Client: The target is peptidyl-tRNA hydrolase from Pyrobaculum aerophilum, with this sequence: MDVKMTIAIRGDLKISCGKAAAQAGHAAVECVLAAMGDAKWRKWLDQWLEEGQKKIVLTADDAAHLYQLHERAKSLGLPTAVVIDAGLTELPPGTPTAICVGPAPDELVDKVTGSLKLYK

My starting nanobody is: EVQLVESGGGVVQPGGSLRLSCAASGFISDADALYWYRQAAGIERELIATISGDGSTYYVDSVKGRFTISRDNSENTMYLQMNSLRAEDTGLYYCARHRPLRSSFDYWGQGTLVTVSS

The predicted pose of the binder on its target:
């Protein structure tokens, strides 16, 4: 059983690639922290860490899409988090920028983010 | 640690209105994201509305145009104005708060019950 994490960043934001990379970093940390707090998720986290921490960065349409994806992940019992920017760059404080899903089995993560395109 | 307490629920007829409140025991930053969830009998708790720190709002389709989320940061309170209530809006309503760059939510208490019955 393969495991992965996906990160979806809003495609409607005008942010530099450095800022987008930072959002992906925030998202990865948040989902790792979420997974550390649950016994089932911890097993997936440990496997993911052992196997090379596969991450795929994808595009969400807008803030509403992030919340829809986040709720879908929660309903499936998957590790997930919403990244809310603290206003450290070009975005206003409190801007939702990204979500993460996983680490979890590929087939479960795909039920949430499998239709999204890669972030460009 | 901030505690959240929901209030304002009650019994109303279809087509009626209610205003729910979510009071915080401490400071809520205007950068925090705030959420309303509901749980009907036999159904999982569902997100129904959110207001992010940047003013972005999200509503599920079943409540769009009827419900309005708002916040009063000076009172550490958020609100859900519910208009044109329907029987399917019956349930226990909860609030939550997510701080920027934090891994945890401040979660709901006991909730506030809304009953829409003819």
């Amino acid at each position: 059983m393969d495991v992965k994490m996906t990160i979806a960043i809003r495609g409607d934001l005008k942010i530099s690639c450095g800022k987008a990379a930072a959002q992906a970093g925030h998202a990865a940390v948040e989902c790792v922290l979420a997974a550390m707090g649950d016994a089932k998720w911890r097993k997936w986290l440990d496997q993911w860490l052992e196997e090379g921490q596969k991450k795929i960065v994808l595009t969400a349409d807008d803030a509403a899409h992030l919340y829809q994806l986040h709720e879908r992940a929660k309903s499936l019992g998957l590790p997930t988090a919403v990244v809310i920017d603290a206003g450290l760059t070009e975005l206003p404080p409190g801007t939702p920028t990204a979500i993460c899903v996983g680490p979890a089995p590929d087939e479960l993560v795909d039920k949430v983010t499998g239709s999204l395109k890669l972030y460009k | 640690e901030v505690q959240l307490v929901e209030s304002g629920g009650g019994v109303v007829q279809p087509g009626g209105s209610l205003r729910l409140s979510c009071a915080a025991s401490g400071f809520i930053s205007d950068a925090d994201a705030l959420y309303w969830y509901r749980q009907a009998a036999g159904i999982e708790r569902e997100l129904i509305a959110t207001i992010s720190g940047d003013g972005s709002t999200y509503y599920v389709d079943s409540v769009k145009g009827r419900f309005t989320i708002s916040r009063d940061n000076s009172e550490n309170t958020m609100y859900l104005q519910m208009n044109s209530l329907r029987a399917e809006d019956t349930g226990l309503y909860y609030c939550a708060r997510h701080r920027p760059l934090r891994s945890s939510f401040d979660y709901w208490g006991q909730g506030t019950l809304v009953t829409v019955s003819s």

Consultant: Every structure and binding outcome here comes from computation rather than experiment.

Client: Does H98F, in CDR3, disrupt the binder's association with the target?

Consultant: Yes, association is predicted to suffer. Neither version can be placed reliably on the target, so contacts cannot explain why.

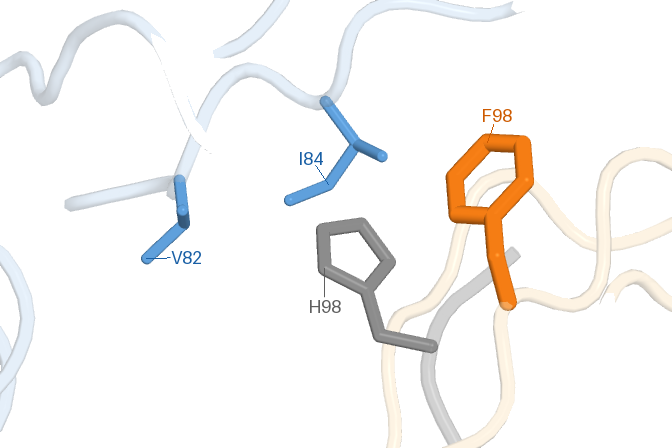
H98F near target V82 and I84, with the old side chain gray, the new one orange and target residues blue. Throughout, dashed lines are the polar contacts of just the one model drawn; some don't hold up in repeat predictions, and the text doesn't count them.

Client: How does L101W, in CDR3, affect the thermodynamic favourability of binding?

Consultant: It is predicted to stay about the same. With leucine or the larger tryptophan, the binder's placement remains uncertain.

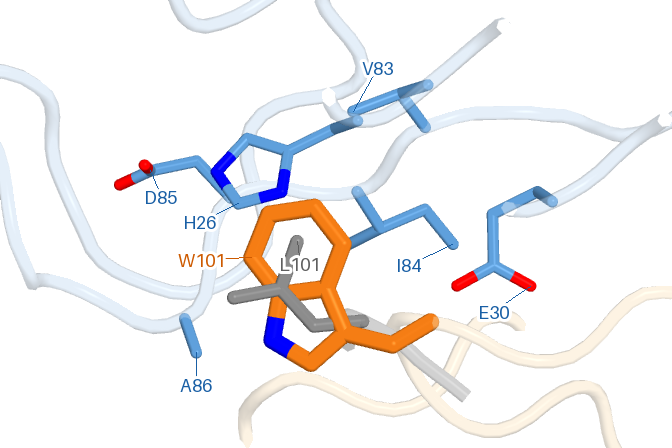
L101W with target H26, E30 and V83 to A86.

Client: Is the CDR2 candidate S52F worth synthesizing for tighter binding?

Consultant: No, it is predicted to bind worse. There are again no dependable contacts to interpret, and the starting nanobody remains the parent sequence.

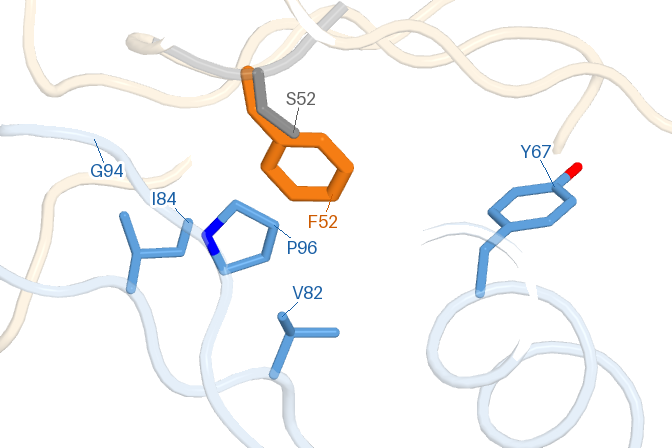
S52F with target Y67, V82, I84, G94 and P96.

Client: Is H98Q expected to increase affinity?

Consultant: Yes, an increase is expected, and H98Q enters the parent sequence. The binder now adopts a credible pose, with Q98 hydrogen-bonding to the backbone of target V82. A flexible amide may reach that backbone in a way the rings of histidine and phenylalanine cannot.

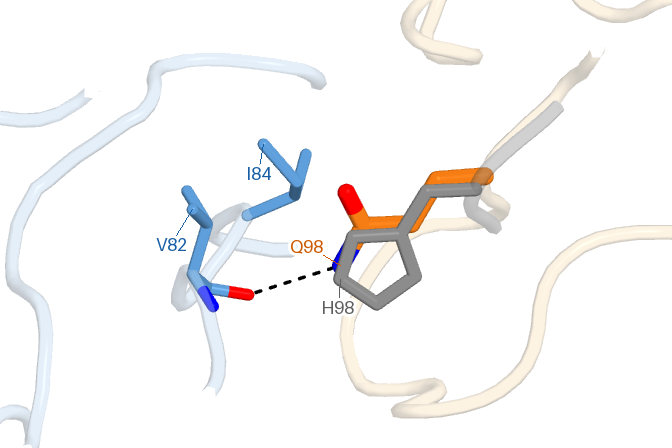
H98Q beside target V82 and I84.

Client: With Q98 in place, would you expect S52F to destabilise the complex?

Consultant: Yes, severe destabilisation is predicted. Binder S52 hydrogen-bonds to target Y67 and rests against target P96, whereas the F52 candidate has no reliable placement. The space probably cannot hold an aromatic ring.

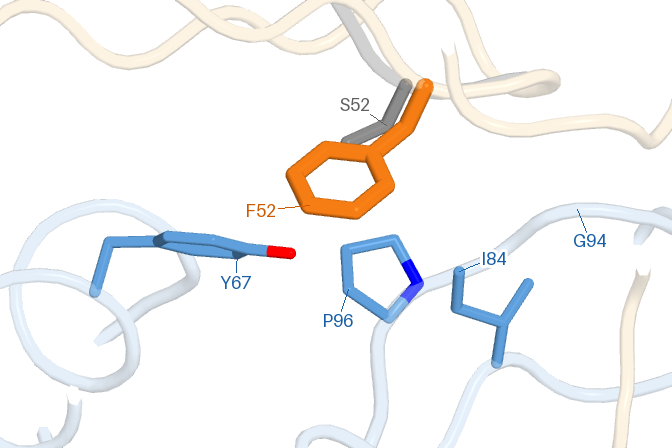
S52F near target Y67, I84, G94 and P96.

Client: Does the S52T candidate bind worse than the parent sequence?

Consultant: No, it is predicted to bind better, so S52T is kept. Threonine gives up serine's hydrogen bond but packs against target Y67 as well as P96. Binder Y35 gains a hydrogen bond to that tyrosine, and binder A33 meets target I84. The added methyl seems to fill a space too small for phenylalanine.

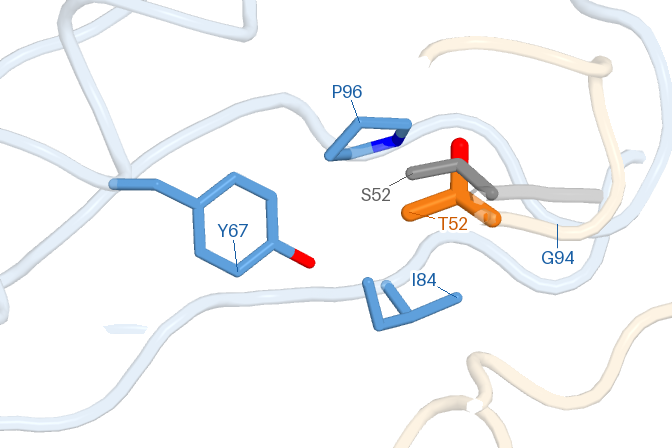
S52T amid target Y67, I84, G94 and P96.

Client: Does D30S, in CDR1, disrupt association?

Consultant: No, predicted association is essentially unaffected, and the mutation is not kept. Neither residue touches the target consistently. Elsewhere, binder L101 meets target D85 and the binder's S104 backbone bonds to target E30, while binder D54 loses its backbone hydrogen bond with target G94.

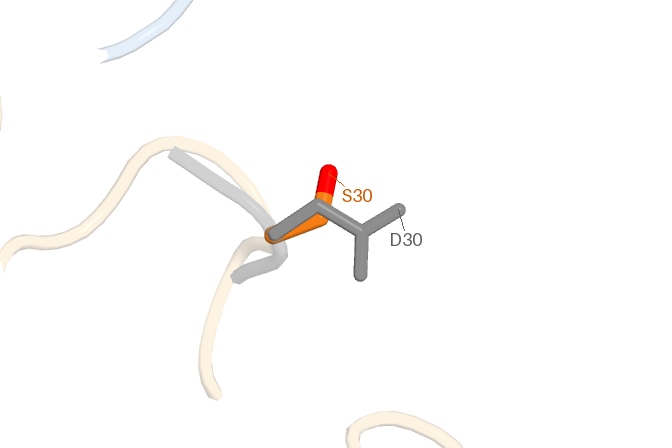
D30S, with no target residue close enough to draw.

Client: What does A33Y, in CDR1, do to the favourability of binding?

Consultant: It is predicted to fall sharply, so A33 stays. The alanine's methyl sits against target I84, and with tyrosine there the binder no longer settles into a credible pose. This is probably a close fit with no room for a large ring.

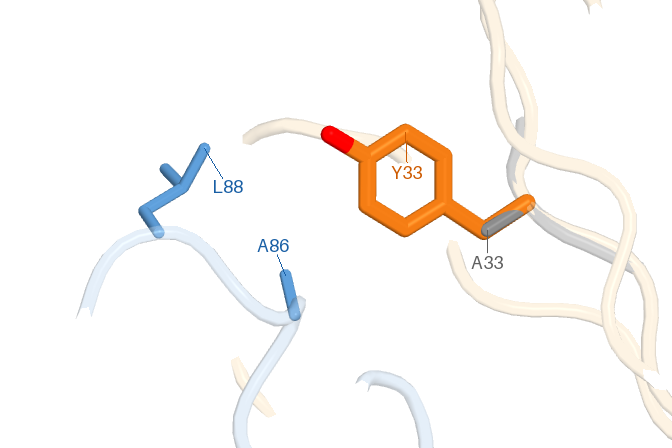
A33Y with target A86 and L88, the old binder laid onto the new pose.

Client: Is T50M, in CDR2, worth making if I want tighter binding?

Consultant: Probably not; predicted binding looks unchanged, so T50 stays. Both side chains lie against target Y67. With methionine, binder A33 and T52 lose their packing against target I84 and Y67, respectively, and binder D54 loses its backbone bond to target G94. The longer chain may nudge its neighbours aside, though at no evident net cost.

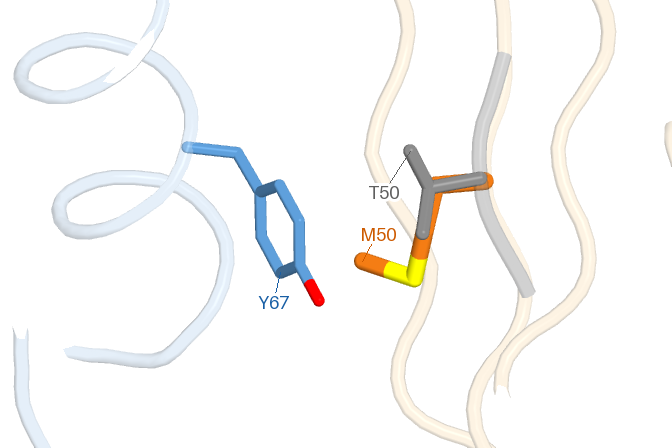
T50M beside target Y67.

Client: Should I expect higher affinity from D54I, also in CDR2?

Consultant: No, a decrease is expected, and the mutation is dropped. Binder D54 rests on target T95 and shares a backbone hydrogen bond with target G94, whereas isoleucine only grazes the target stretch from P92 to T95. Binder G53 also loses its backbone bond to G94, and binder A33 and T52 come away from target I84 and Y67. Binder Y58 does reach target A63, apparently too little to compensate. The branched isoleucine may disfavour the loop shape that lets the two backbones pair.

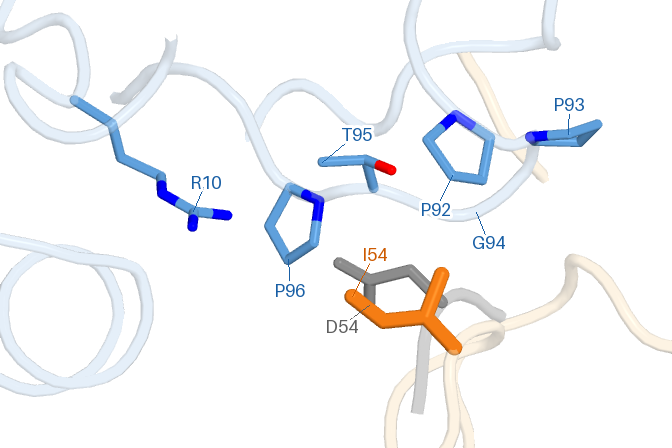
D54I with target R10 and P92 to P96.

Client: Would L101R, in CDR3, destabilise the complex?

Consultant: Yes, the complex is predicted to be less stable, so L101 stays. Both residues lean on target H26 and make a backbone hydrogen bond with target I84. Binder Q98, however, loses its packing against I84, while binder Y58 picks up target E71. These contacts explain the result only partly. Arginine's charge may be harder to accommodate beside H26 than leucine's nonpolar tip.

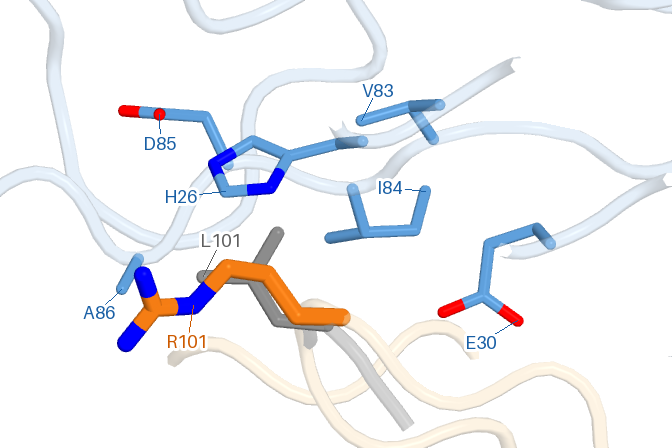
L101R with target H26, E30 and V83 to A86.

Client: Is the nanobody a worse binder than the parent sequence after S56F, in CDR2?

Consultant: No, it is predicted to bind better, and S56F joins H98Q and S52T in the parent sequence. Serine only brushes target A63, while phenylalanine lies across A63, A64 and Y67 on a target helix. The small alanines plausibly leave a flat, nonpolar patch for the ring to cover. That gain seems to outweigh the loss of the backbone bond between binder D54 and target G94.

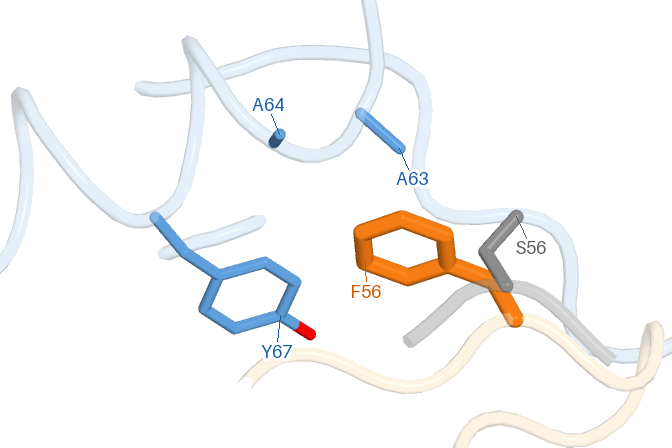
S56F with target A63, A64 and Y67.

Client: Does P100M, in CDR3, disrupt association?

Consultant: Yes, weaker association is predicted, so P100 stays. Proline touches both target I84 and A86, and methionine keeps only A86. Binder V60 gains contact with target E71, and binder S103 gains a hydrogen bond to target E30, but these seem not to make up the difference. Proline's compact ring may both fit against the target strand and hold CDR3 in shape.

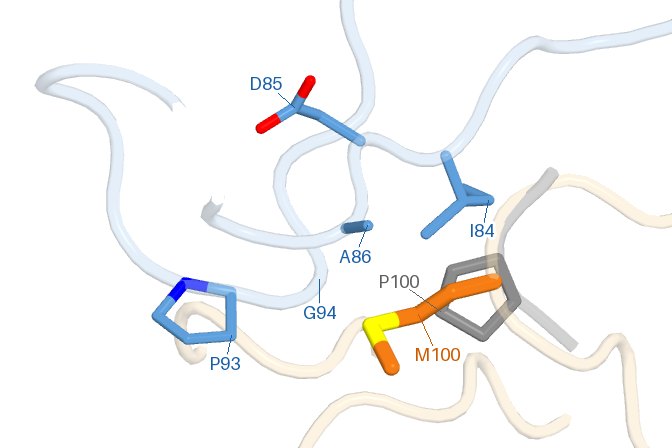
P100M with target I84, D85, A86, P93 and G94.

Client: How is the favourability of binding affected by S103T, in CDR3?

Consultant: It is predicted to be about the same, and the mutation is not carried forward. Serine makes only glancing contact with target E30 and L33. Threonine hydrogen-bonds to the backbone of E30 and rests against E30 and target A34, while binder V60 meets target E71. Meanwhile, binder Y35 and Y58 lose their packing against target Y67 and A64, respectively. The gains in one place may simply cancel the losses in another.

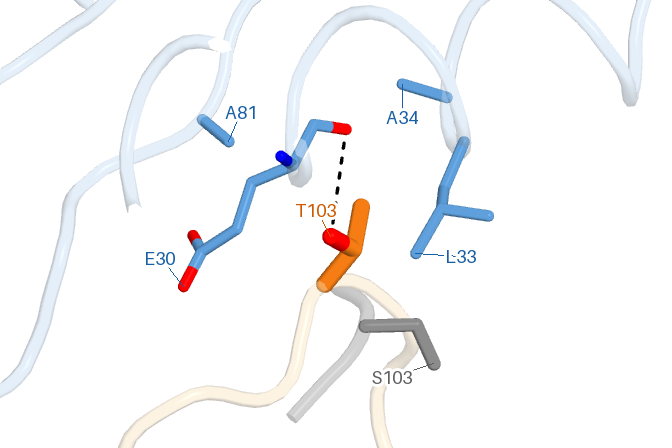
S103T with target E30, L33, A34 and A81.

Client: With F56 in place, is the reversion T52S worth synthesizing?

Consultant: No, it is predicted to bind worse, so T52 stays. Serine keeps the contact with target P96 but loses the one with Y67. The hydrogen bond from binder Y35 to target Y67 also goes, as does the contact between binder A33 and target I84. These are the same contacts that arrive with S52T, which supports the idea that one methyl group helps seat this whole region.

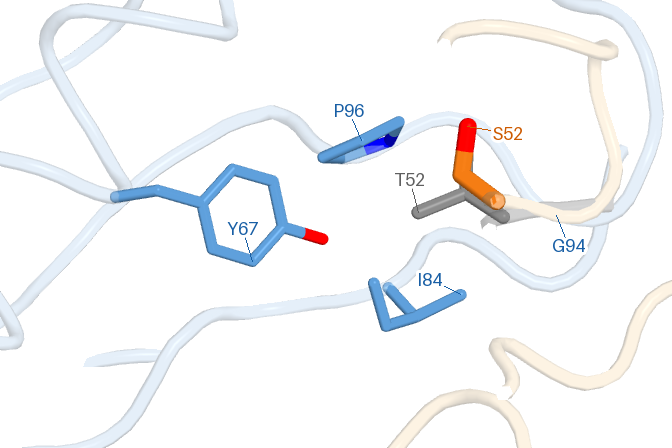
T52S amid target Y67, I84, G94 and P96.

Client: Which candidate is best overall?

Consultant: The one carrying S52T, S56F and H98Q: EVQLVESGGGVVQPGGSLRLSCAASGFISDADALYWYRQAAGIERELIATITGDGFTYYVDSVKGRFTISRDNSENTMYLQMNSLRAEDTGLYYCARQRPLRSSFDYWGQGTLVTVSS

It is predicted to bind far better than the starting nanobody, although confidence in its modelled interface is only moderate.

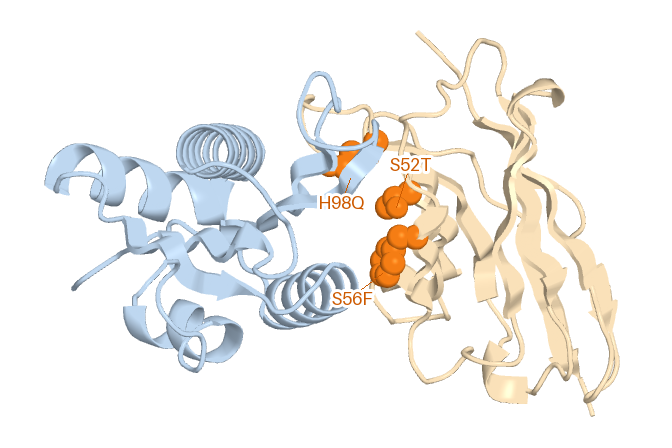
The whole final complex, with the target pale blue, the binder pale orange and the side chains changed by S52T, S56F and H98Q as orange spheres.

Client: What does this target want from a binder?

Consultant: The predictions favour covering three areas. On the target helix around Y67, binder Y35, T50, T52, F56 and Y58 gather about that tyrosine, with framework L47 against target E71. Position 56 benefits from an aromatic ring, while position 52 does best with threonine, serine apparently being too small and phenylalanine too large.

Along the target strand from V82 to I84, the predictions favour a glutamine at binder position 98 to hydrogen-bond to the backbone, a proline at 100 and a small alanine at 33. Leucine suits position 101, where the two backbones pair. At target P93 to P96, they favour keeping binder G53 and D54, which supply a backbone hydrogen bond to target G94 and packing against T95.

They argue against large rings at binder positions 33 and 52, phenylalanine or histidine at 98, isoleucine at 54, methionine at 100 and arginine at 101. The mutations tried at 30, 50 and 103 make little predicted difference. Added bulk seems to pay where it covers open target surface and leaves the packing around Y67 and I84 intact.